Designing a minibinder against ribonuclease VapC

This site on ribonuclease VapC from Acidobacteriota poses a mixed chemical problem. Its largely helical surface puts aliphatic and aromatic side chains among charged ones, so a binder has to shield greasy groups from water while leaving charges either solvated or paired. The binder here has 75 residues.

Target sequence: MKGYLLDTNVVSELRKGDRGNRKLAEWYRQRAKRELFLSVITLAEIRRGIALIQRRDPLQAAVLERWCETLQTEFGRVGHLLPVAPAEASVWGGLMALRTLPILDAFLAATARTHQLTLVTRNEEDFAGLPIDLVNPFA

Starting binder: KKKKKSEDDEDNPFHFRFRAGDFLDILFGGDPDPDPDDQRFVLREFKREFPDEDAIDEDDAVKFARKVKKLLAAR

The predicted pose of the binder on its target:
């Protein structure tokens, strides 16, 4: 069964619904929900964004918190919210030895490789040359 | 041809739709003992503003939460 790990930008764009990128929306419509995975890294990036706005716009933060809790619950319940475990750490070390990249991107790549998932990203060049499968539904 | 309604995306966790009860968590989640009259007011206000909808999108949710917070403060 094919599986797709969504990067944070893809998740953020999907949140927009009908206002989002049309090519991504069409790609998403063609996917079975059981094919989609999230990393705890994406959850962490979302929660960092919520924390950054908490002081200036606590109602916006609370609305986003509700959304984030829904993602966590739905993907966690079916085992599709992937952790960073020792297997990912080992893969991460190998990837970073091949090519230095931002720490969080390297963990997304390591998660995708560990679970044999295709990484879904708008910025496929950020991962070029790594031993992972990529798709850019924005192109 | 007429496109299908967004009903096919009803369980889309990325584009979350907010129900009246969600606003109890949004407005009172930090309060260990929120006033039941305030909670009932929020639920009634949701039905008044969105009488034909069970759930609303994020943009409407933020606007609604801000409006109701001001109304609660004025009570």
């Amino acid at each position: 069964m094919k599986g797709y790990l969504l990067d944070t930008n893809v998740v953020s764009e999907l949140r927009k619904g009908d206002r989002g990128n049309r090519k991504l929306a069409e790609w998403y419509r063609q996917r079975a929900k059981r094919e989609l995975f999230l990393s705890v890294i994406t959850l962490a990036e979302i929660r960092r964004g919520i924390a950054l706005i908490q002081r200036r716009d606590p109602l916006q933060a609370a609305v986003l918190e509700r959304w984030c809790e829904t993602l966590q619950t739905e993907f966690g319940r079916v085992g599709h919210l992937l952790p960073v475990a020792p297997a990912e750490a080992s893969v991460w070390g190998g990837l970073m030895a091949l090519r230095t990249l931002p720490i969080l991107d390297a963990f997304l790549a390591a998660t995708a490789r560990t679970h044999q998932l295709t990484l879904v990203t708008r910025n496929e060049e950020d991962f070029a040359g790594l031993p992972i499968d990529l798709v850019n539904p924005f192109a | 041809k007429k496109k299908k309604k967004s009903e096919d995306d009803e369980d889309n966790p990325f584009h979350f739709r907010f129900r009246a009860g969600d606003f109890l968590d949004i407005l009172f989640g930090g309060d260990p003992d929120p006033d039941p009259d305030d909670q009932r007011f929020v639920l009634r206000e949701f039905k008044r503003e969105f009488p034909d909808e069970d759930a609303i999108d994020e943009d409407d949710a933020v606007k609604f939460a801000r409006k109701v917070k001001k109304l609660l403060a004025a009570r």

Every structure below is predicted, and every binding outcome is computed from those models rather than measured. Each mutant is made from, and compared with, the working design, meaning the best binder up to that point.

1. Phe14Asp in the binder is expected to lower affinity for the target. Phe14 sits on a loop and fills a hydrophobic pocket lined by target Leu6, Val11, Leu14, Tyr28, Leu38, Leu71 and Phe75, with a backbone hydrogen bond to target Trp67. Aspartate keeps no lasting contact, and the binder shifts on the target. The likely reason is that a carboxylate is costly to strip of water and finds no countercharge in this pocket. The starting binder remains the working design.

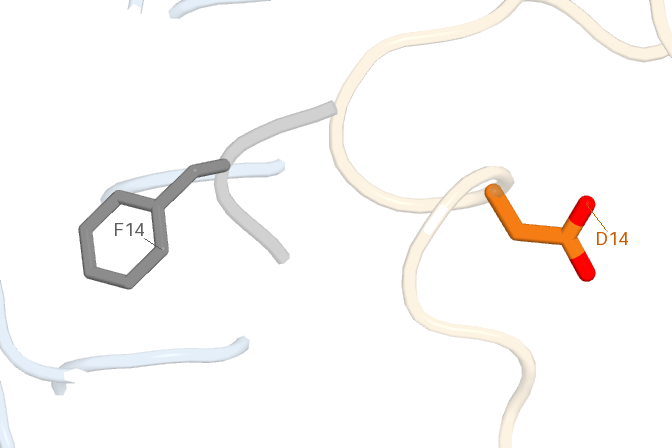
Phe14Asp with the old binder laid onto the new pose, the old side chain gray and the new one orange; target residues, blue in close-ups, are too distant to be drawn here. These views use one predicted model apiece and draw its polar contacts as dashes; the text goes by what most predictions agree on, which may be fewer bonds.

2. The Asn12Met/Phe18Glu mutant's engagement with the target is predicted to fade sharply. Binder Asn12 normally hydrogen-bonds to target Tyr28, and Phe18, further along the loop, lies against target Val63 and Arg66. The mutant cannot be placed reliably on the target, so there are no new contacts to interpret, and either mutation could be responsible. Both are dropped.

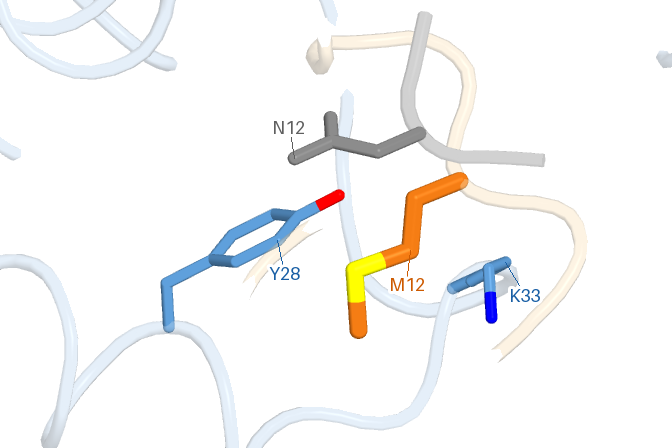
Binder Asn12Met beside target Tyr28 and Lys33.

3. If the binder acquires Phe14His, the complex is predicted to be less stable. His14 fails to settle against the target, and neighbouring His15 loses its hydrogen bond to the backbone of target Arg15. A flat ring alone seems insufficient, probably because imidazole is too polar for the pocket. Phe14 stays.

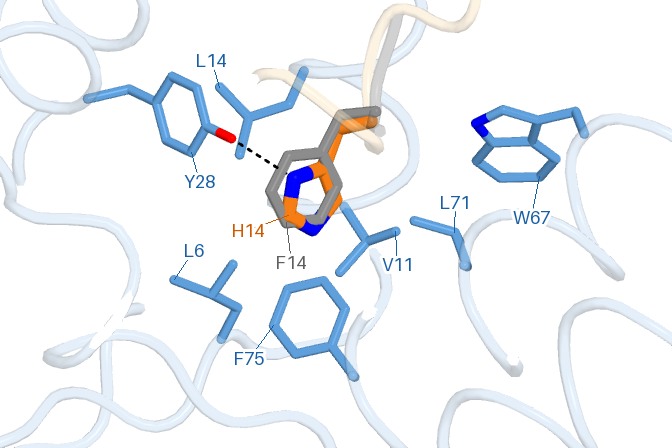
Binder Phe14His with target Leu6, Val11, Leu14, Tyr28, Trp67, Leu71 and Phe75.

4. Phe14Leu with Glu58Trp is expected to lower affinity. The leucine keeps most of the pocket contacts but loses target Leu38 and the backbone bond to Trp67. On binder helix 3, Glu58 gives up a salt bridge to target Arg15 and a hydrogen bond to Gln60, while tryptophan lies across target Arg15, Val63, Leu64 and Trp67. The added packing apparently does not cover the losses, though the two mutations cannot be judged separately. Neither is kept.

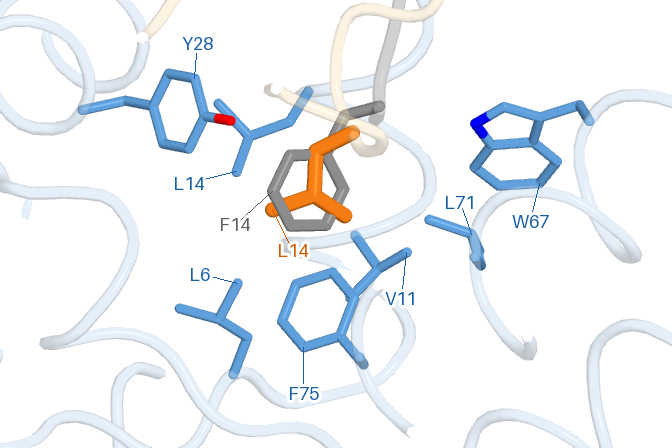
Binder Phe14Leu among target residues including Val11, Tyr28, Leu71 and Phe75.

5. The Phe16Tyr/Phe18Val mutant's modelled engagement remains about steady. In the binder loop, Tyr16 still meets target Arg66 and Trp67 but not Thr70, while the short Val18 only grazes target Val63 and no longer reaches Arg66. Binder Asp25 picks up contact with that arginine. Two neutral mutations would look this way, as would a gain cancelling a loss. The working design is unchanged.

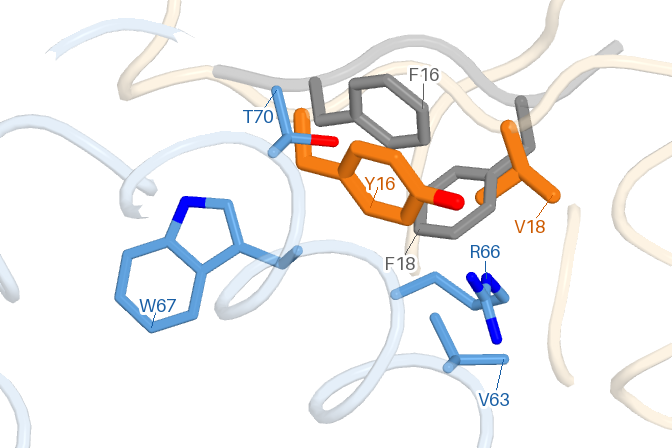
Binder Phe16Tyr and Phe18Val with target Val63, Arg66, Trp67 and Thr70.

6. Assuming the binder acquires Phe16Tyr alone, the complex is predicted to be more stable. Either ring rests against target Arg66, Trp67 and Thr70, so the contacts do not explain the gain, although a hydroxyl may suit these partly polar surroundings. By comparison, Phe18Val appears to cancel this benefit in the previous mutant. Tyr16 joins the working design.

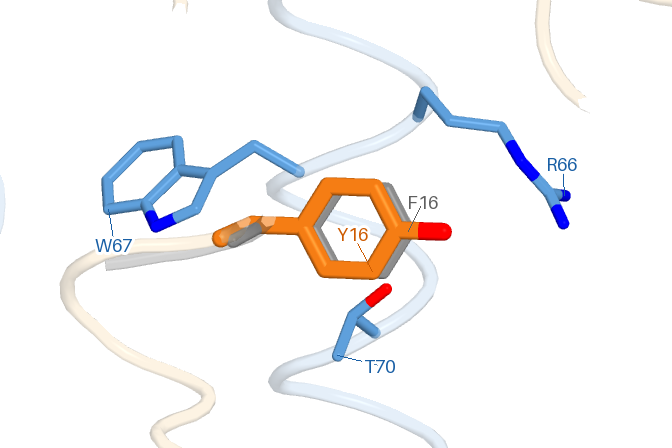
Binder Phe16Tyr with target Arg66, Trp67 and Thr70.

7. Glu58Asp in the binder is expected to reduce affinity. The salt bridge from helix 3 to target Arg15 survives, but the hydrogen bond to target Gln60 and the packing against Val63 disappear. Aspartate has the same charge and is one methylene shorter, which suggests that reach matters here as well. Glu58 is retained.

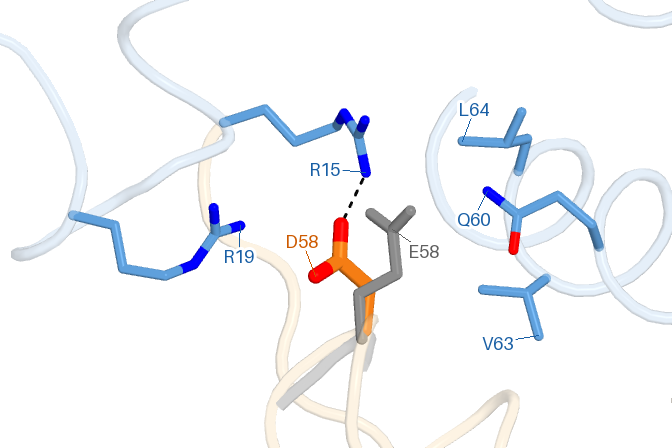
Binder Glu58Asp with target Arg15, Arg19, Gln60, Val63 and Leu64.

8. The Asn12Gln mutant's predicted engagement with the target weakens. In the current models both amides lean on target Tyr28, so the contacts offer no clear cause. The longer, more flexible glutamine may simply fit this part of the loop less well. The mutation is discarded.

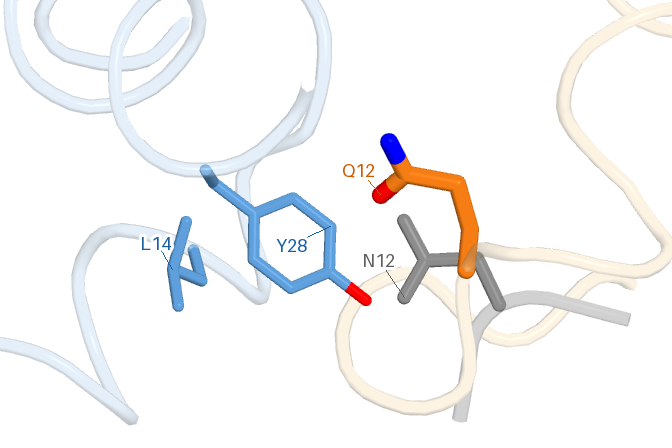
Binder Asn12Gln beside target Leu14 and Tyr28.

9. With Lys69Arg in the binder, the complex is computed to be about as stable as before. Both side chains extend from helix 3 to rest on target Leu59, presumably through their aliphatic stems, and the guanidinium group finds no new partner. The working design keeps Lys69.

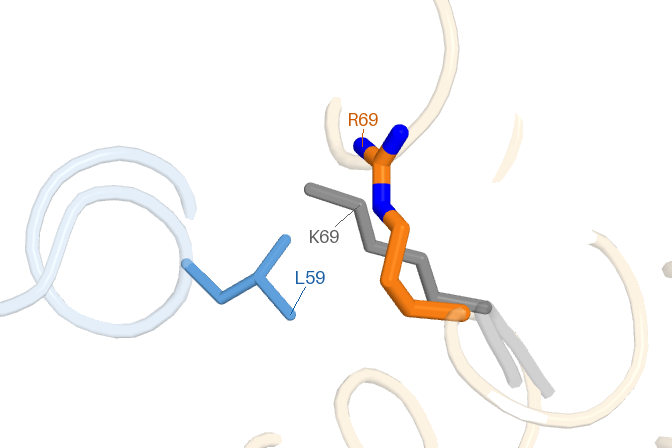
Binder Lys69Arg beside target Leu59.

10. Asn12Asp with Phe14Ile is expected to raise affinity for the target. Asp12 hydrogen-bonds to target Tyr28, which Asn12 only touches in the working design, and a carboxylate is a good acceptor for a phenolic hydroxyl. Ile14 reaches less of the pocket than phenylalanine, but holds target Leu14, Tyr28, Leu71 and Phe75 and keeps the backbone bond to Trp67. Binder His15 loses its bond to the backbone of target Arg15. The gain belongs to the pair, since neither is tested alone, and both are carried forward alongside Tyr16.

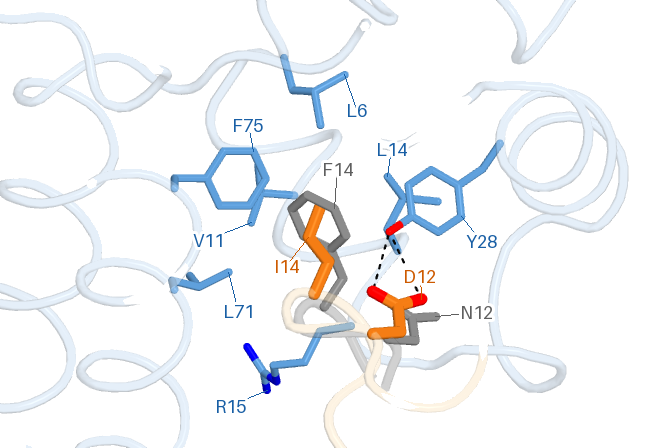
Binder Phe14Ile and Asn12Asp with target residues including Leu14, Tyr28, Leu71 and Phe75.

11. The Tyr16Thr mutant's engagement is expected to fade. In the updated working design, Tyr16 hydrogen-bonds to target Arg66 and touches Thr70. Threonine contacts target Trp67 and Thr70 but misses the arginine, and binder Pro13 loses its backbone bond to Trp67. New contacts from binder His15 and Glu58 apparently do not make up for this. Tyr16 stays.

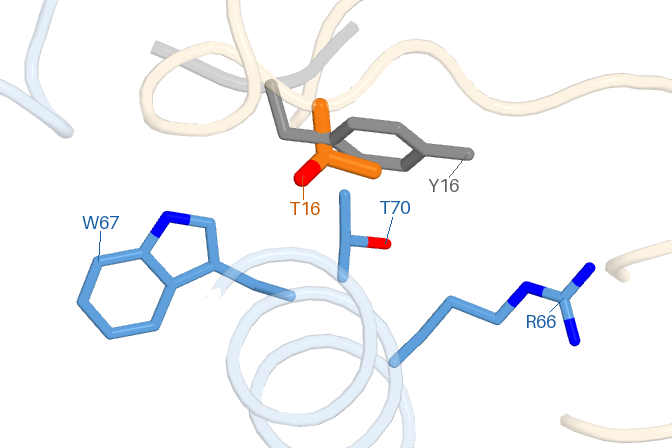
Binder Tyr16Thr with target Arg66, Trp67 and Thr70.

12. Should the binder acquire Phe18Leu and Ile26Phe, the complex is predicted to be much less stable. Phe18 in the loop and Ile26 on helix 1 together cover target Ala62, Val63 and Arg66, whereas their replacements reach only Val63. Binder Asp11 also loses a backbone hydrogen bond to target Lys33. Both new residues are hydrophobic, so shape is the likelier problem, at either position or both. The pair is dropped.

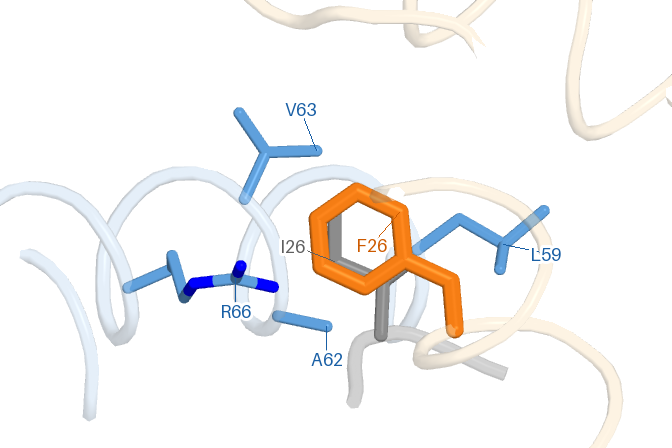
Binder Ile26Phe with target Leu59, Ala62, Val63 and Arg66.

13. Arg19Lys in the binder is expected to leave affinity essentially intact. This loop position has no persistent contact with the target as either residue, and the positive charge is conserved, so there is little reason for the interface to respond. The working design stands.

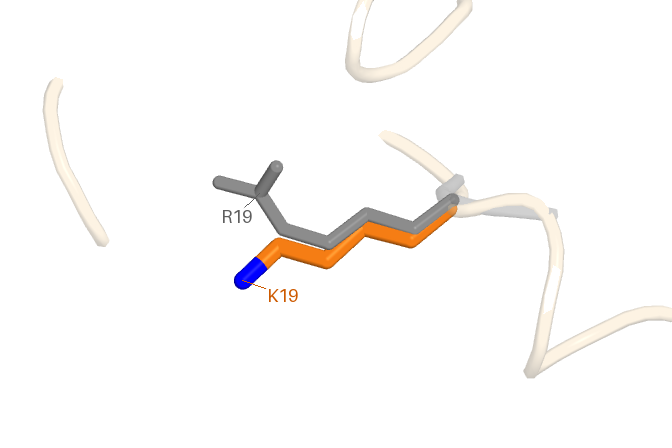
Binder Arg19Lys, with no target residue near enough to draw.

14. The Glu10Ala/Arg19Lys mutant's predicted engagement holds roughly steady. Neither binder loop position makes a lasting contact before or after mutation. The charge on Glu10 therefore looks dispensable, even though the site carries several basic residues. Neither mutation is adopted.

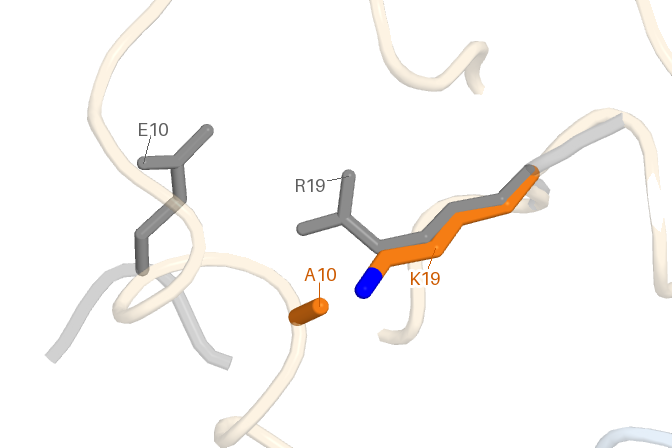
Glu10Ala and Arg19Lys with the old binder laid onto the new pose and no target residue near enough to draw.

15. If the binder takes on Ile26Met and Ala65Ser, the modelled complex is far less stable. Met26 keeps target Ala62 and Val63 but loses Arg66, and the backbone bond from binder Asp11 to target Lys33 goes too. On helix 3, Ser65 presses against target Leu59, which alanine only brushes. Trading a branched side chain for a flexible one could be costly, as could placing a hydroxyl against leucine. Both mutations are set aside.

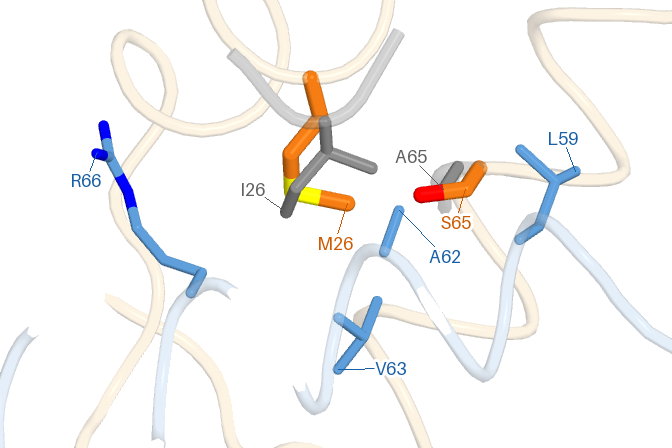
Binder Ile26Met and Ala65Ser with target Leu59, Ala62, Val63 and Arg66.

16. Ile14Phe with Tyr16Phe, restoring both starting residues while keeping Asp12, is expected to lower affinity. Phe14 again reaches target Leu6, Val11 and Leu38, and binder His15 regains its bond to the backbone of target Arg15. Phe16 touches target Trp67 and Thr70 but lacks the hydrogen bond to Arg66. Losing the hydroxyl is a plausible cause given mutant 6, so this does not settle whether isoleucine beats phenylalanine in the pocket. Ile14 and Tyr16 remain.

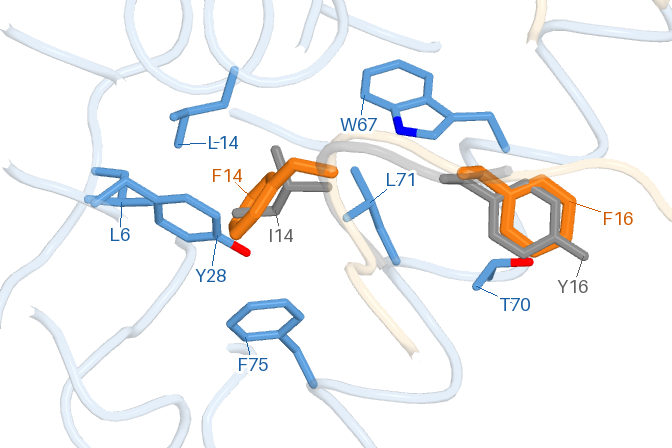
Binder Ile14Phe and Tyr16Phe with target residues including Leu14, Tyr28, Trp67, Thr70 and Phe75.

17. The Phe18Ile/Asp25Arg mutant's computed engagement falls steeply. Ile18 holds target Val63 but not Arg66. On helix 1, Asp25 only skims that arginine, whereas Arg25 brings a positive charge up against it while forming a salt bridge to target Glu69. Binder Asp22 also stops packing against target Arg66. Charge repulsion and the missing ring may both contribute, and neither mutation is kept.

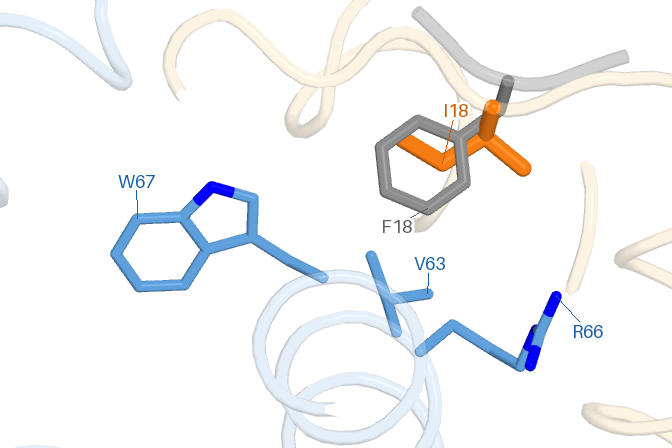
Binder Phe18Ile with target Val63, Arg66 and Trp67.

18. Assuming the binder acquires Tyr16His and Asp59Trp, the complex is expected to be less stable. His16 hydrogen-bonds to target Thr70 instead of Arg66. On helix 3, Trp59 lies against target Arg19, where aspartate makes a salt bridge. Each mutation removes a polar interaction with a target arginine, and either loss could account for the result. Both are rejected.

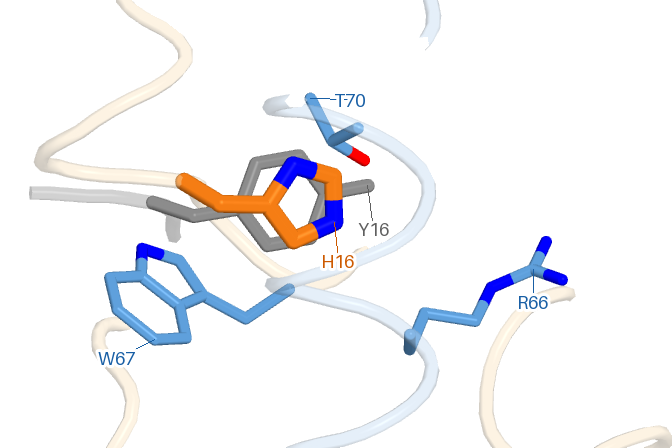
Binder Tyr16His with target Arg66, Trp67 and Thr70.

19. Pro13Leu with Ile26Leu is expected to lower affinity greatly. Leu13 keeps target Glu74 and Phe75 and adds Lys33, but loses the backbone bond to Trp67, perhaps because proline helps set the loop's shape. Leu26 retains target Ala62 and Val63 while losing Arg66, and binder Asp22 no longer packs against that arginine either. The cost cannot be divided between the two mutations, and neither is carried forward.

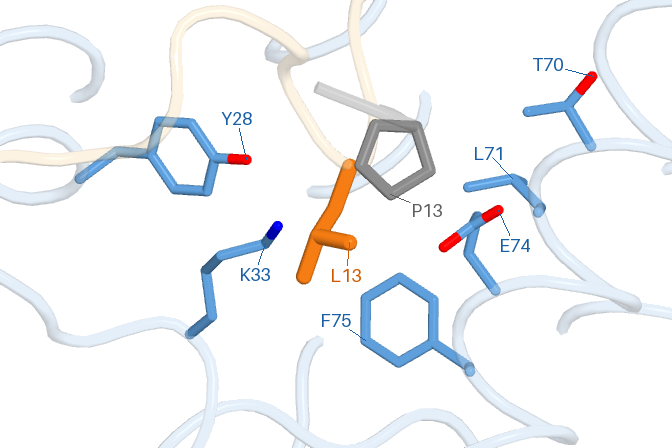
Binder Pro13Leu with target Tyr28, Lys33, Thr70, Leu71, Glu74 and Phe75.

The best design overall is mutant 10, which differs from the start by Asn12Asp, Phe14Ile and Phe16Tyr. It is predicted to bind far better than the starting binder, and its interface is modelled with confidence.

Final binder: KKKKKSEDDEDDPIHYRFRAGDFLDILFGGDPDPDPDDQRFVLREFKREFPDEDAIDEDDAVKFARKVKKLLAAR

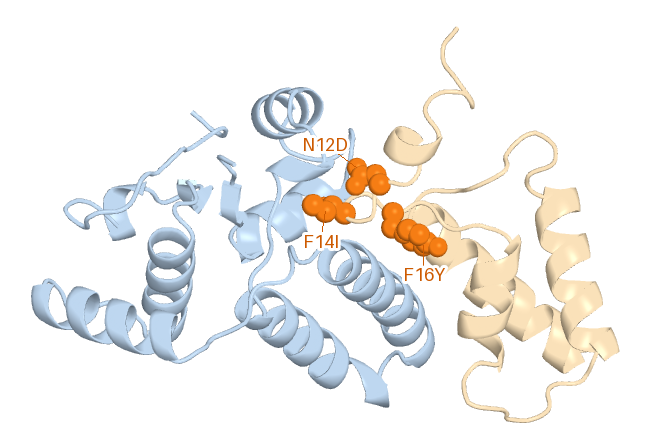
The whole final complex, with the target pale blue, the binder pale orange and the side chains that differ from the start as orange spheres.

For this target, the predictions favor a binder loop with a hydrophobic anchor flanked by hydrogen-bonding groups. Position 14 needs a nonpolar side chain for the pocket around target Leu14, Tyr28, Leu71 and Phe75, and both isoleucine and phenylalanine occupy it while keeping the backbone bond to Trp67. The favored combination pairs Ile14 with Asp12, which bonds to target Tyr28, and retains Pro13 against target Glu74 and Phe75. Tyrosine is preferred at 16, the only gain traced to a single mutation.

The models also favor surrounding target Arg66, with a hydrogen bond from binder Tyr16, a salt bridge from Asp22, and packing from the aromatic Phe18 and branched Ile26, which cover target Val63 as well. Every large predicted loss includes a mutation at 18 or 26, although always alongside another change. On helix 3, the favored design matches charges: binder Glu58 with target Arg15, binder Asp59 with target Arg19, and the binder's own Arg66 with target Asp57. Binder Val62 and Lys69 add packing against target Val63 and Leu59, respectively.

The changes tried at binder positions 10, 19 and 69 make little predicted difference. What the predictions argue against is a polar residue at 14, glutamine at 12, threonine at 16 or a shorter acid at 58. Less directly, through paired mutations, they also discourage reshaping 13, 18 or 26, swapping the salt-bridging acids for tryptophan, and putting a positive charge beside target Arg66.